# Shaping a minibinder against a Cellulomonas DUF4262 protein

The target is a DUF4262 domain-containing protein from Cellulomonas.

Target sequence: MRTHEDHALRGEIELYGWALQYVVGARLATSFGYTAGLHLRDLPELVDAGLPPEQAWLVLDDVAGRATAGLALDDGAVVGDLPLGLHARLVAVEDTTELHRARALTGSPDRLRALHLDLSVA

Starting binder: MANMTDEEIEESLTKDLKFAYKVWVKGKITEKQYKRYLKFLAKVYLPMIKDKKLRKKMAKLVDEFMGKKQ

Here is the predicted structure of the unmutated complex.
Amino acid sequence: MRTHEDHALRGEIELYGWALQYVVGARLATSFGYTAGLHLRDLPELVDAGLPPEQAWLVLDDVAGRATAGLALDDGAVVGDLPLGLHARLVAVEDTTELHRARALTGSPDRLRALHLDLSVA
Amino acid sequence: MANMTDEEIEESLTKDLKFAYKVWVKGKITEKQYKRYLKFLAKVYLPMIKDKKLRKKMAKLVDEFMGKKQ
């Protein structure tokens, strides 16, 4: 079962450059989306929290696309002109243990980097 | 979110499918992005539906959106 899910995830990464995951929490505030596979491009994974799935997807896909096109993803950087009239401050994630799919794809999960998108209305 | 009723999930998924189509028709995303977005929405919402009949209905709705032409 996990091998089947891993195959589907790798296929998504091959087709699109990264996979998008959504973790459903008990409430919206504890729900989050994240990328898996950006680390294969030597990029940090991206995380956004507190958004419903459609909004999480739009924002993550936009930032991931810019990053693979050359946008620098540094801790403290600001990314503007996001979908839904948003901008984000990038904040380093200290603990990536909840990014299960992204960690499963790497041989060095303790080295996995991630940035949280701290979103606000522009 | 895990405590959403089947009715709430049906409403949310329907709204999100319509939104994805609108964004695609307006040219803001490509067809490849549109189809990926629909697959993502289905992956998140369909497992949350408890009633199997409704889940099947909503899976068919996703397929209908997947087959739309711009």

None of these binders has been made or tested, and every structure and binding effect is a computed prediction.

## The binder's N-terminal loop

Q: What is the expected effect of N3Q on binding, relative to the starting design?

A: Binding is likely impaired. Binder N3 only grazes target A26, yet with the longer glutamine the model finds no reliable placement for the binder. So faint a contact does not explain the loss. The starting design remains the running best.

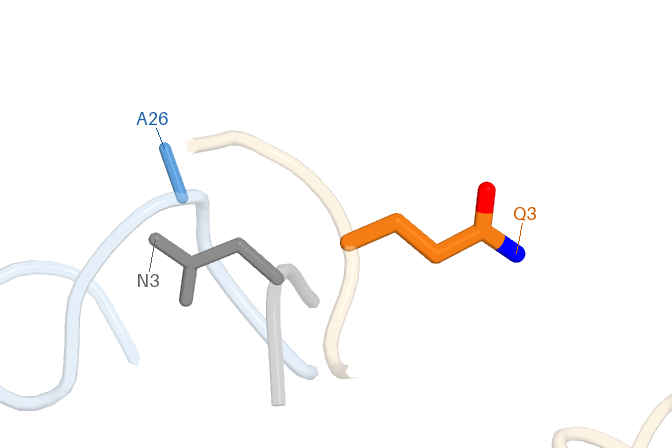
N3Q near target A26, with the old side chain in gray, the new one in orange and target residues in blue. Throughout, dashed lines are the polar contacts of just the one model drawn; a bond that most other predictions lack is treated as absent in the text.

Q: Does the M1P candidate bind the target less or more avidly than the running best?

A: Less avidly, by prediction. Binder M1 rests against target Y22, L28 and P53, while its backbone hydrogen-bonds to that of target G25 and A26. With proline, no dependable complex emerges. Its short, rigid ring may suit neither the packing nor the backbone pairing.

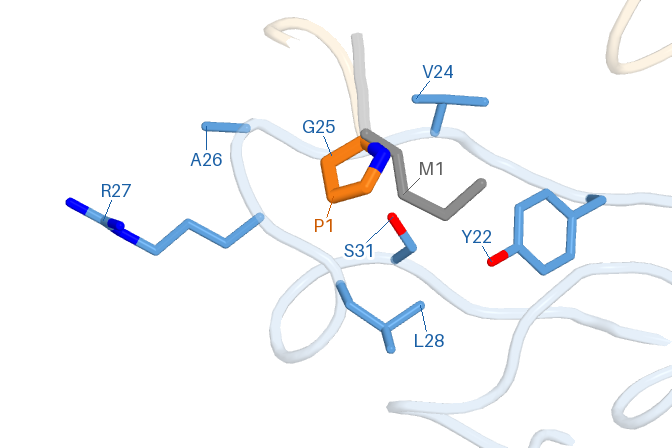
M1P beside target Y22, G25, A26 and L28.

Q: Do M1H and Q33L together raise binding?

A: They don't; they are predicted to lower it. Histidine is more polar than the methionine it replaces, and leucine cannot make the hydrogen bond from binder Q33, in helix 2, to target D61. The binding mode becomes uncertain, and either mutation could be responsible.

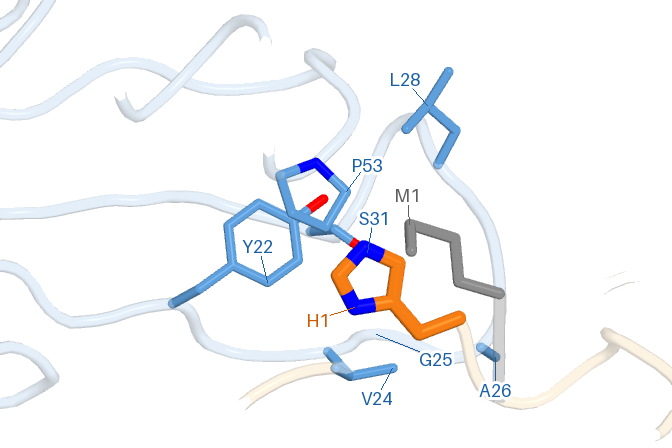
M1H, laid onto the earlier design's pose, near target Y22, L28 and P53.

## The middle of helix 2

Q: Could L41Y give the binder a tighter hold on the target?

A: No, the modelled hold is looser. Binder L41 lies against target E54, and the tyrosine candidate has no convincing placement. A large ring may be hard to fit there.

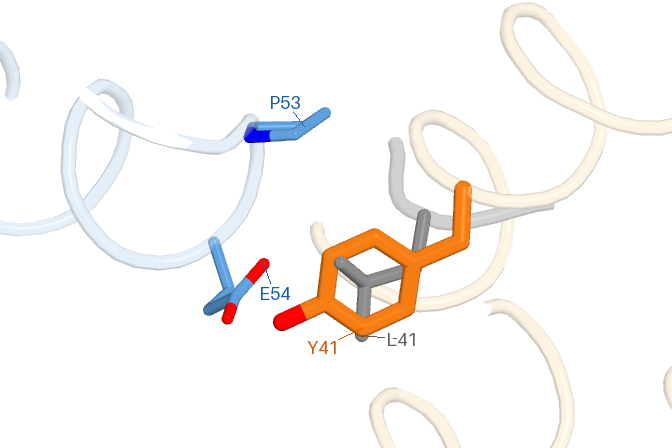
L41Y beside target P53 and E54.

Q: How should K32L with R36S compare with the running best?

A: Predicted binding falls. Binder K32 leans on target Y16. Binder R36 does much more: it forms salt bridges with target E12 and D61, hydrogen-bonds to the backbone of W18, and lies against Y16, L20 and W57. Serine has neither that reach nor that charge, a plausible reason why no clear complex forms, though K32L may contribute.

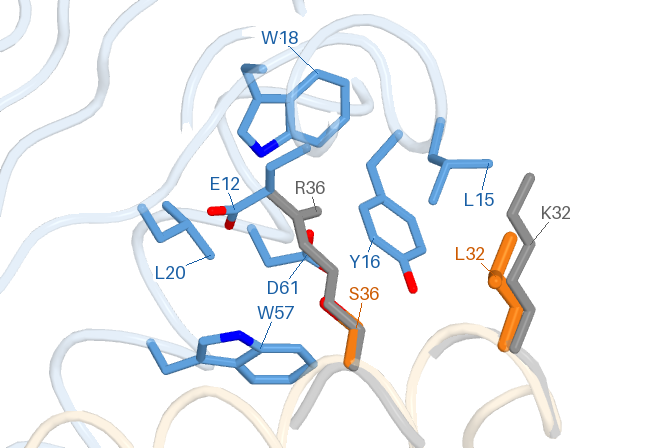
R36S and K32L, laid onto the earlier design's pose, near target E12, Y16, W57 and D61.

Q: Is a binder carrying A2L and R36F more or less avid?

A: Less avid, in the model, with no trustworthy bound structure. Binder A2 pairs with target G25 through its backbone, where leucine adds bulk. Phenylalanine at 36 offers surface for packing but no salt bridges or side-chain hydrogen bonds. The two effects cannot be separated.

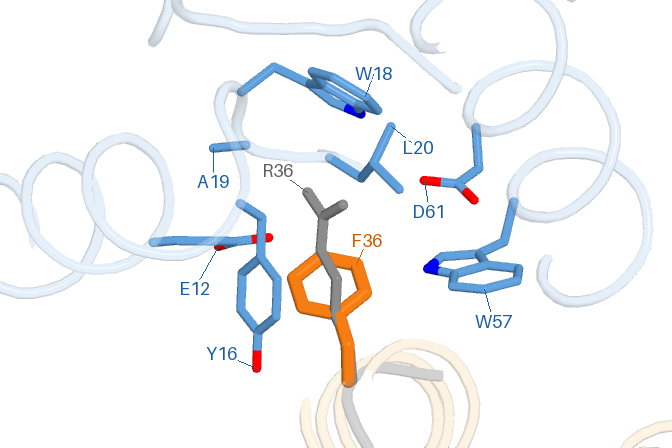
R36F, laid onto the earlier design's pose, near target E12, Y16, W18 and D61.

Q: Does pairing R36Y with Y45V raise binding?

A: It doesn't; computed binding drops, and the binder's position is left unresolved. Tyrosine at 36 can donate a hydrogen bond but brings no positive charge to the target's acids. Valine also removes the ring that binder Y45 sets against target P53, so both mutations are suspects.

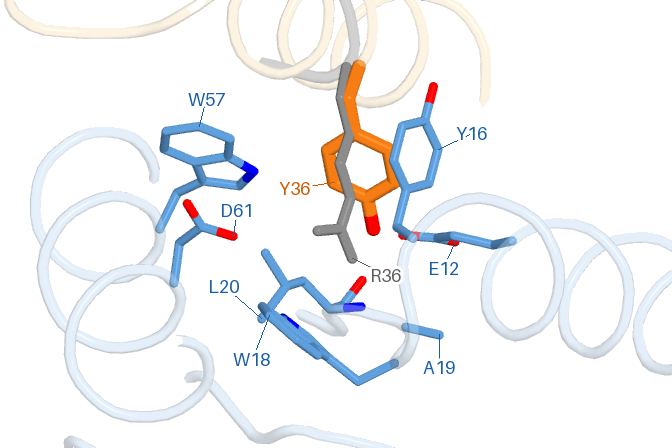
R36Y, laid onto the earlier design's pose, near target E12, Y16, W18 and D61.

Q: Could R36K alone tighten the hold?

A: No, a looser hold is expected. Lysine keeps the charge, yet this candidate also lacks a reliable placement. The inference is that the site needs arginine's flat guanidinium group, which can share hydrogen bonds among several partners while lying against aromatic rings. That would fit the serine, phenylalanine and tyrosine results too.

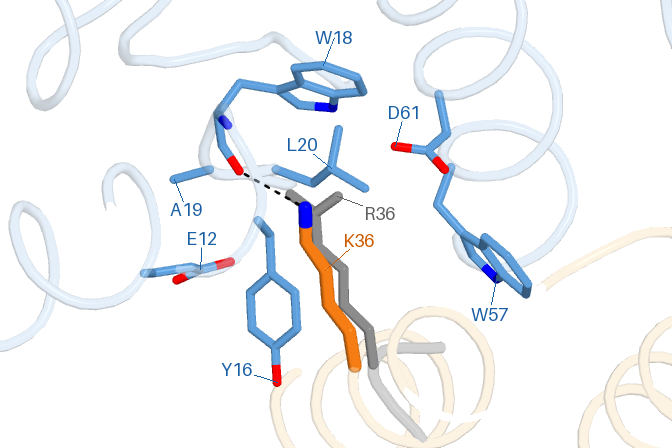
R36K among target E12, Y16, W18, W57 and D61.

Q: What binding outcome is expected from F40W with L41K?

A: Binding is likely weaker, and no settled complex appears. Binder F40 occupies a hydrophobic site formed by target L20, Y22, P53 and W57, where tryptophan may be too large. Lysine at 41 could in principle pair with target E54, but gives up leucine's nonpolar shape. Neither mutation can be singled out.

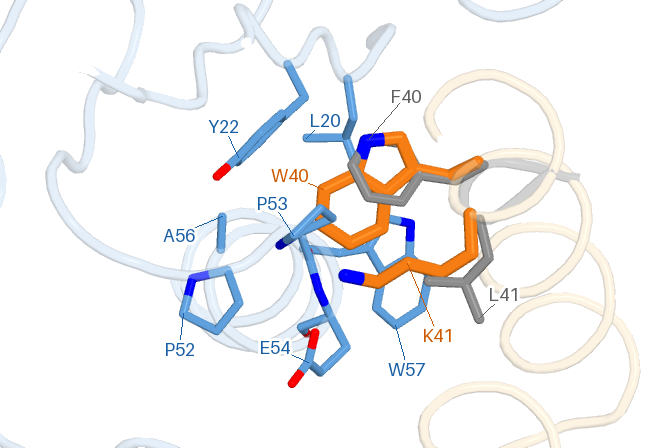
F40W and L41K, laid onto the earlier design's pose, near target L20, Y22, P53, E54 and W57.

## The N-terminal loop and the flanks of the interface

Q: Does the candidate with A2G and A42G bind less or more avidly?

A: Far more avidly, according to the prediction. Binder G2 keeps alanine's backbone hydrogen bond to target G25, and position 42, in helix 2, makes no lasting target contact before or after. The contacts therefore don't explain the gain. Glycine's flexibility might let the loop settle more comfortably, but neither mutation is tried alone. Both pass into the new running best.

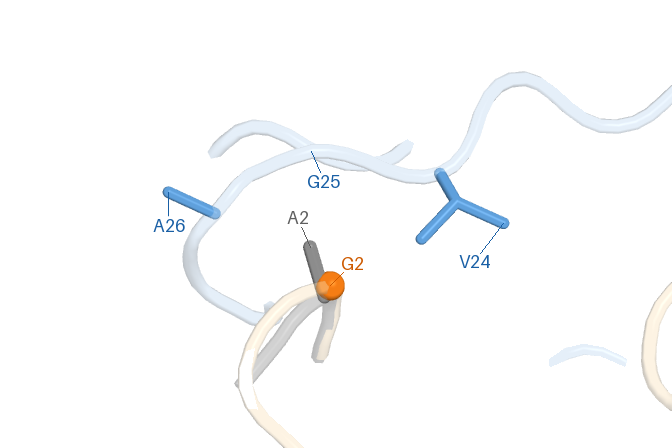
A2G beside target V24, G25 and A26.

Q: Do K26E and K32Q raise binding?

A: They do, in the model. Binder position 26, in helix 1, has no stable target contact either way. K32 touches target L15 and Y16 in the running best, whereas Q32 touches only Y16. Binder R36 also loses its salt bridge to target D61, and binder K43 its hydrogen bond to the backbone of target L20.

These losses don't account for an improvement, though they suggest that both bonds are dispensable. The two mutations are carried forward together.

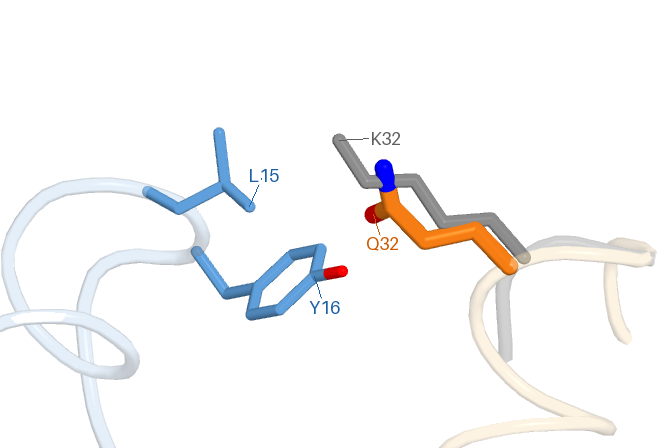
K32Q beside target L15 and Y16.

Q: Could K39R give a tighter hold?

A: No, the predicted hold stays similar. Binder K39, in helix 2, has no persistent partner on the target, and arginine merely brushes target Y16. Such a glancing touch apparently adds little, and K39 stays.

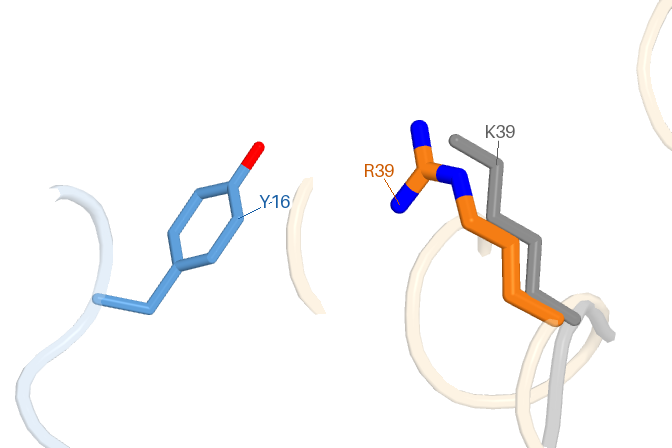
K39R near target Y16.

## Helix 2 against the target's P53 to L58 stretch

Q: How is Y37F expected to bind relative to the running best?

A: Binding is likely improved. Binder Y37 nestles against target E54, W57 and L58 and hydrogen-bonds to the backbone of E54. Phenylalanine gives up that bond but keeps all three packing partners, while binder L41 loses a contact with target P53.

The site seems to value nonpolar fit, and the hydroxyl's bond may not repay the cost of pulling it out of water. F37 joins the running best.

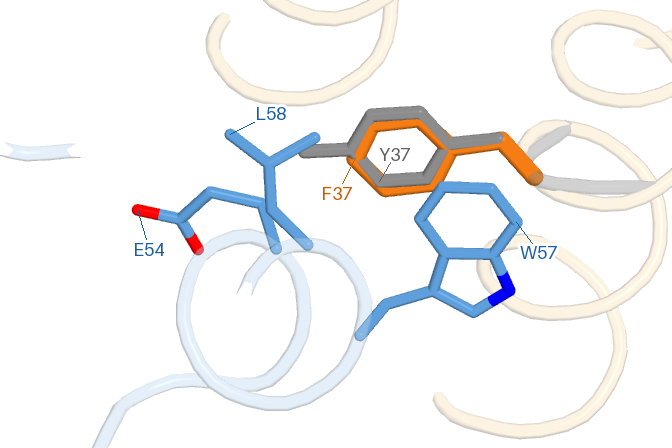
Y37F against target E54, W57 and L58.

Q: Is the F40Y candidate less or more avid?

A: About equally avid, by prediction. Tyrosine keeps the contacts with target L20, Y22, P53 and W57 and adds a hydrogen bond to the backbone of P53. Binder R36 regains its salt bridge to target D61, while binder M1 loses its backbone bond to target G25. The hydroxyl appears to be accommodated without net benefit, so F40 stays.

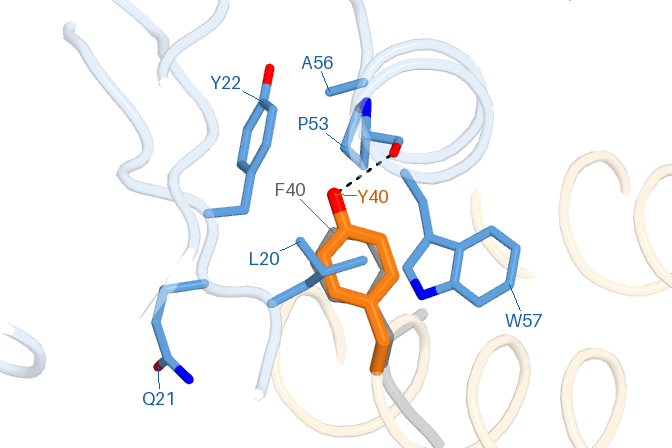
F40Y among target L20, Y22, P53 and W57.

Q: Does F37I raise binding?

A: It doesn't; it lowers predicted binding. Isoleucine still meets target E54, W57 and L58, but its neighbors shift. Binder F19, in helix 1, trades target L58 for L84. Binder R36 gains contact with target W57 and the D61 salt bridge, but loses its bond to the backbone of W18. Isoleucine branches close to the backbone, and that shape may seat the helix less well. F37 is retained.

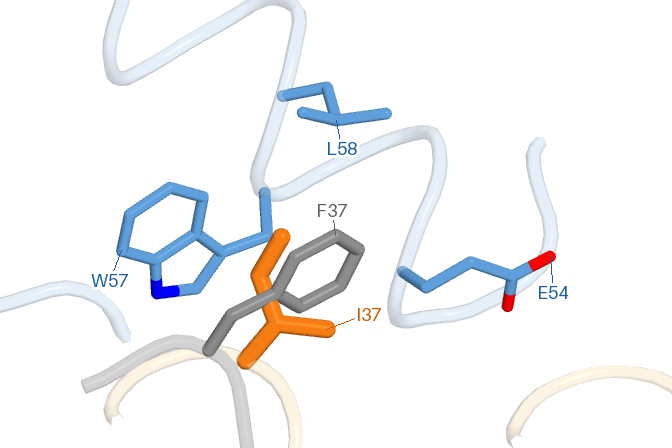
F37I against target E54, W57 and L58.

Q: Could F37L with F40Y strengthen the hold?

A: No, the computed hold is much the same. Binder L37 reaches only target W57, losing E54 and L58. Binder Y40 again keeps its packing and bonds to the backbone of target P53, and the salt bridge from binder R36 to target D61 returns.

Since F40Y alone is neutral, leucine seems tolerable at 37, at least alongside Y40. Shape may thus matter more there than aromaticity. The running best is unchanged.

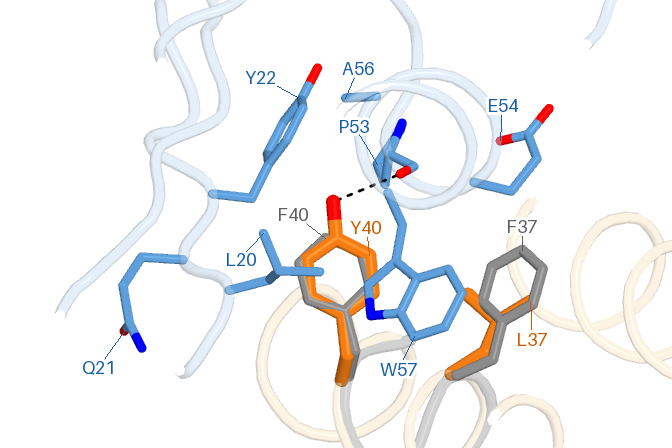
F40Y and F37L near target L20, Y22, P53, E54 and W57.

## Around target D61, Q21 and Y22

Q: What is the expected outcome of Q33N with K43I?

A: Binding is likely impaired. Binder N33, like glutamine, touches target W57 and hydrogen-bonds to D61. Binder K43 only skims target Q21, and isoleucine loses even that. These small changes hardly explain the decline. The shorter amide might strain its bond, or the lost positive charge might matter near the target's acids. Neither mutation is kept.

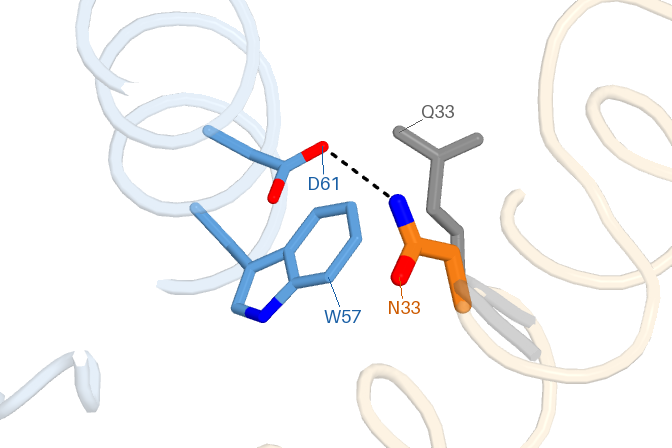
Q33N beside target W57 and D61.

Q: Does the candidate with M1F and V44E bind less or more avidly?

A: Far less avidly, the model predicts. Binder F1 keeps contact with target Y22, L28 and P53 and adds V24 and R27, but loses the backbone bonds to G25 and A26. Binder E44 keeps valine's contact with target Y22 but not with P53.

Nearby packing unravels: binder F40 loses target L20, binder Y45 loses target P53, and binder M48 loses target V24. Restored bonds from binder R36 to target D61 and from binder K43 to the target L20 backbone don't compensate. A charge in this hydrophobic patch and an unpaired loop are both plausible causes, and both mutations are dropped.

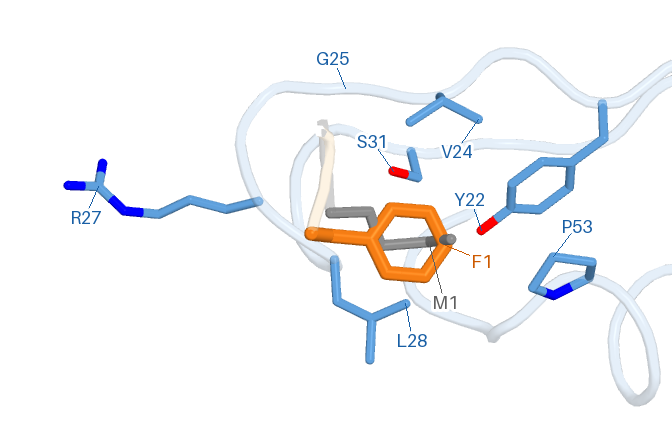
M1F near target Y22, V24, R27, L28 and P53.

## What this target wants from a binder

The best design overall carries A2G, K26E, K32Q, Y37F and A42G. It is predicted to bind far better than the start, with a confidently modelled interface.

Final binder: MGNMTDEEIEESLTKDLKFAYKVWVEGKITEQQYKRFLKFLGKVYLPMIKDKKLRKKMAKLVDEFMGKKQ

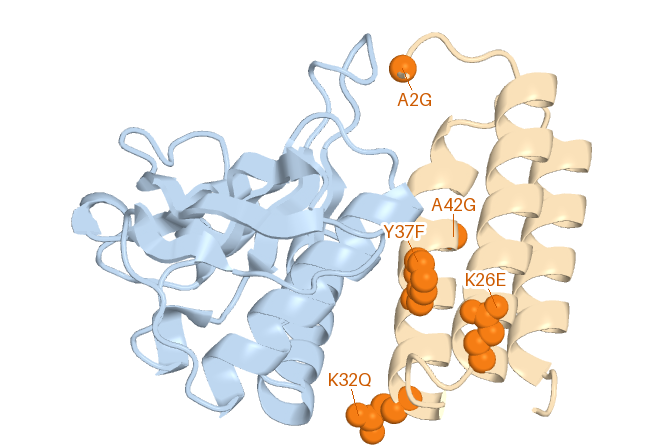
The final complex, with the target in pale blue, the binder in pale orange and side chains that differ from the start as orange spheres.

The predictions favor a nonpolar face on the binder's helix 2. F37 covers target E54, W57 and L58, and F40 sits among target L20, Y22, P53 and W57. Binder L41, V44, Y45 and M48 extend that surface, supported by F19 and V23 from helix 1. Tyrosine is tolerated at 40, whereas phenylalanine is preferred to tyrosine or isoleucine at 37.

On the polar side, they favor arginine at binder position 36, reaching target E12 and the W18 backbone, with binder Q33 bonded to target D61. At the N-terminus they favor methionine followed by glycine, paired backbone to backbone with target G25 and A26, although G2 is only ever tried with G42.

The predictions argue against replacing M1 or R36, and against glutamine at 3 or tyrosine at 41. Tryptophan at 40 and glutamate at 44 also look risky, though each comes with a second mutation. Extra hydrogen bonds and salt bridges are no guarantee of stronger predicted binding here, and the fit of the nonpolar face appears to matter more.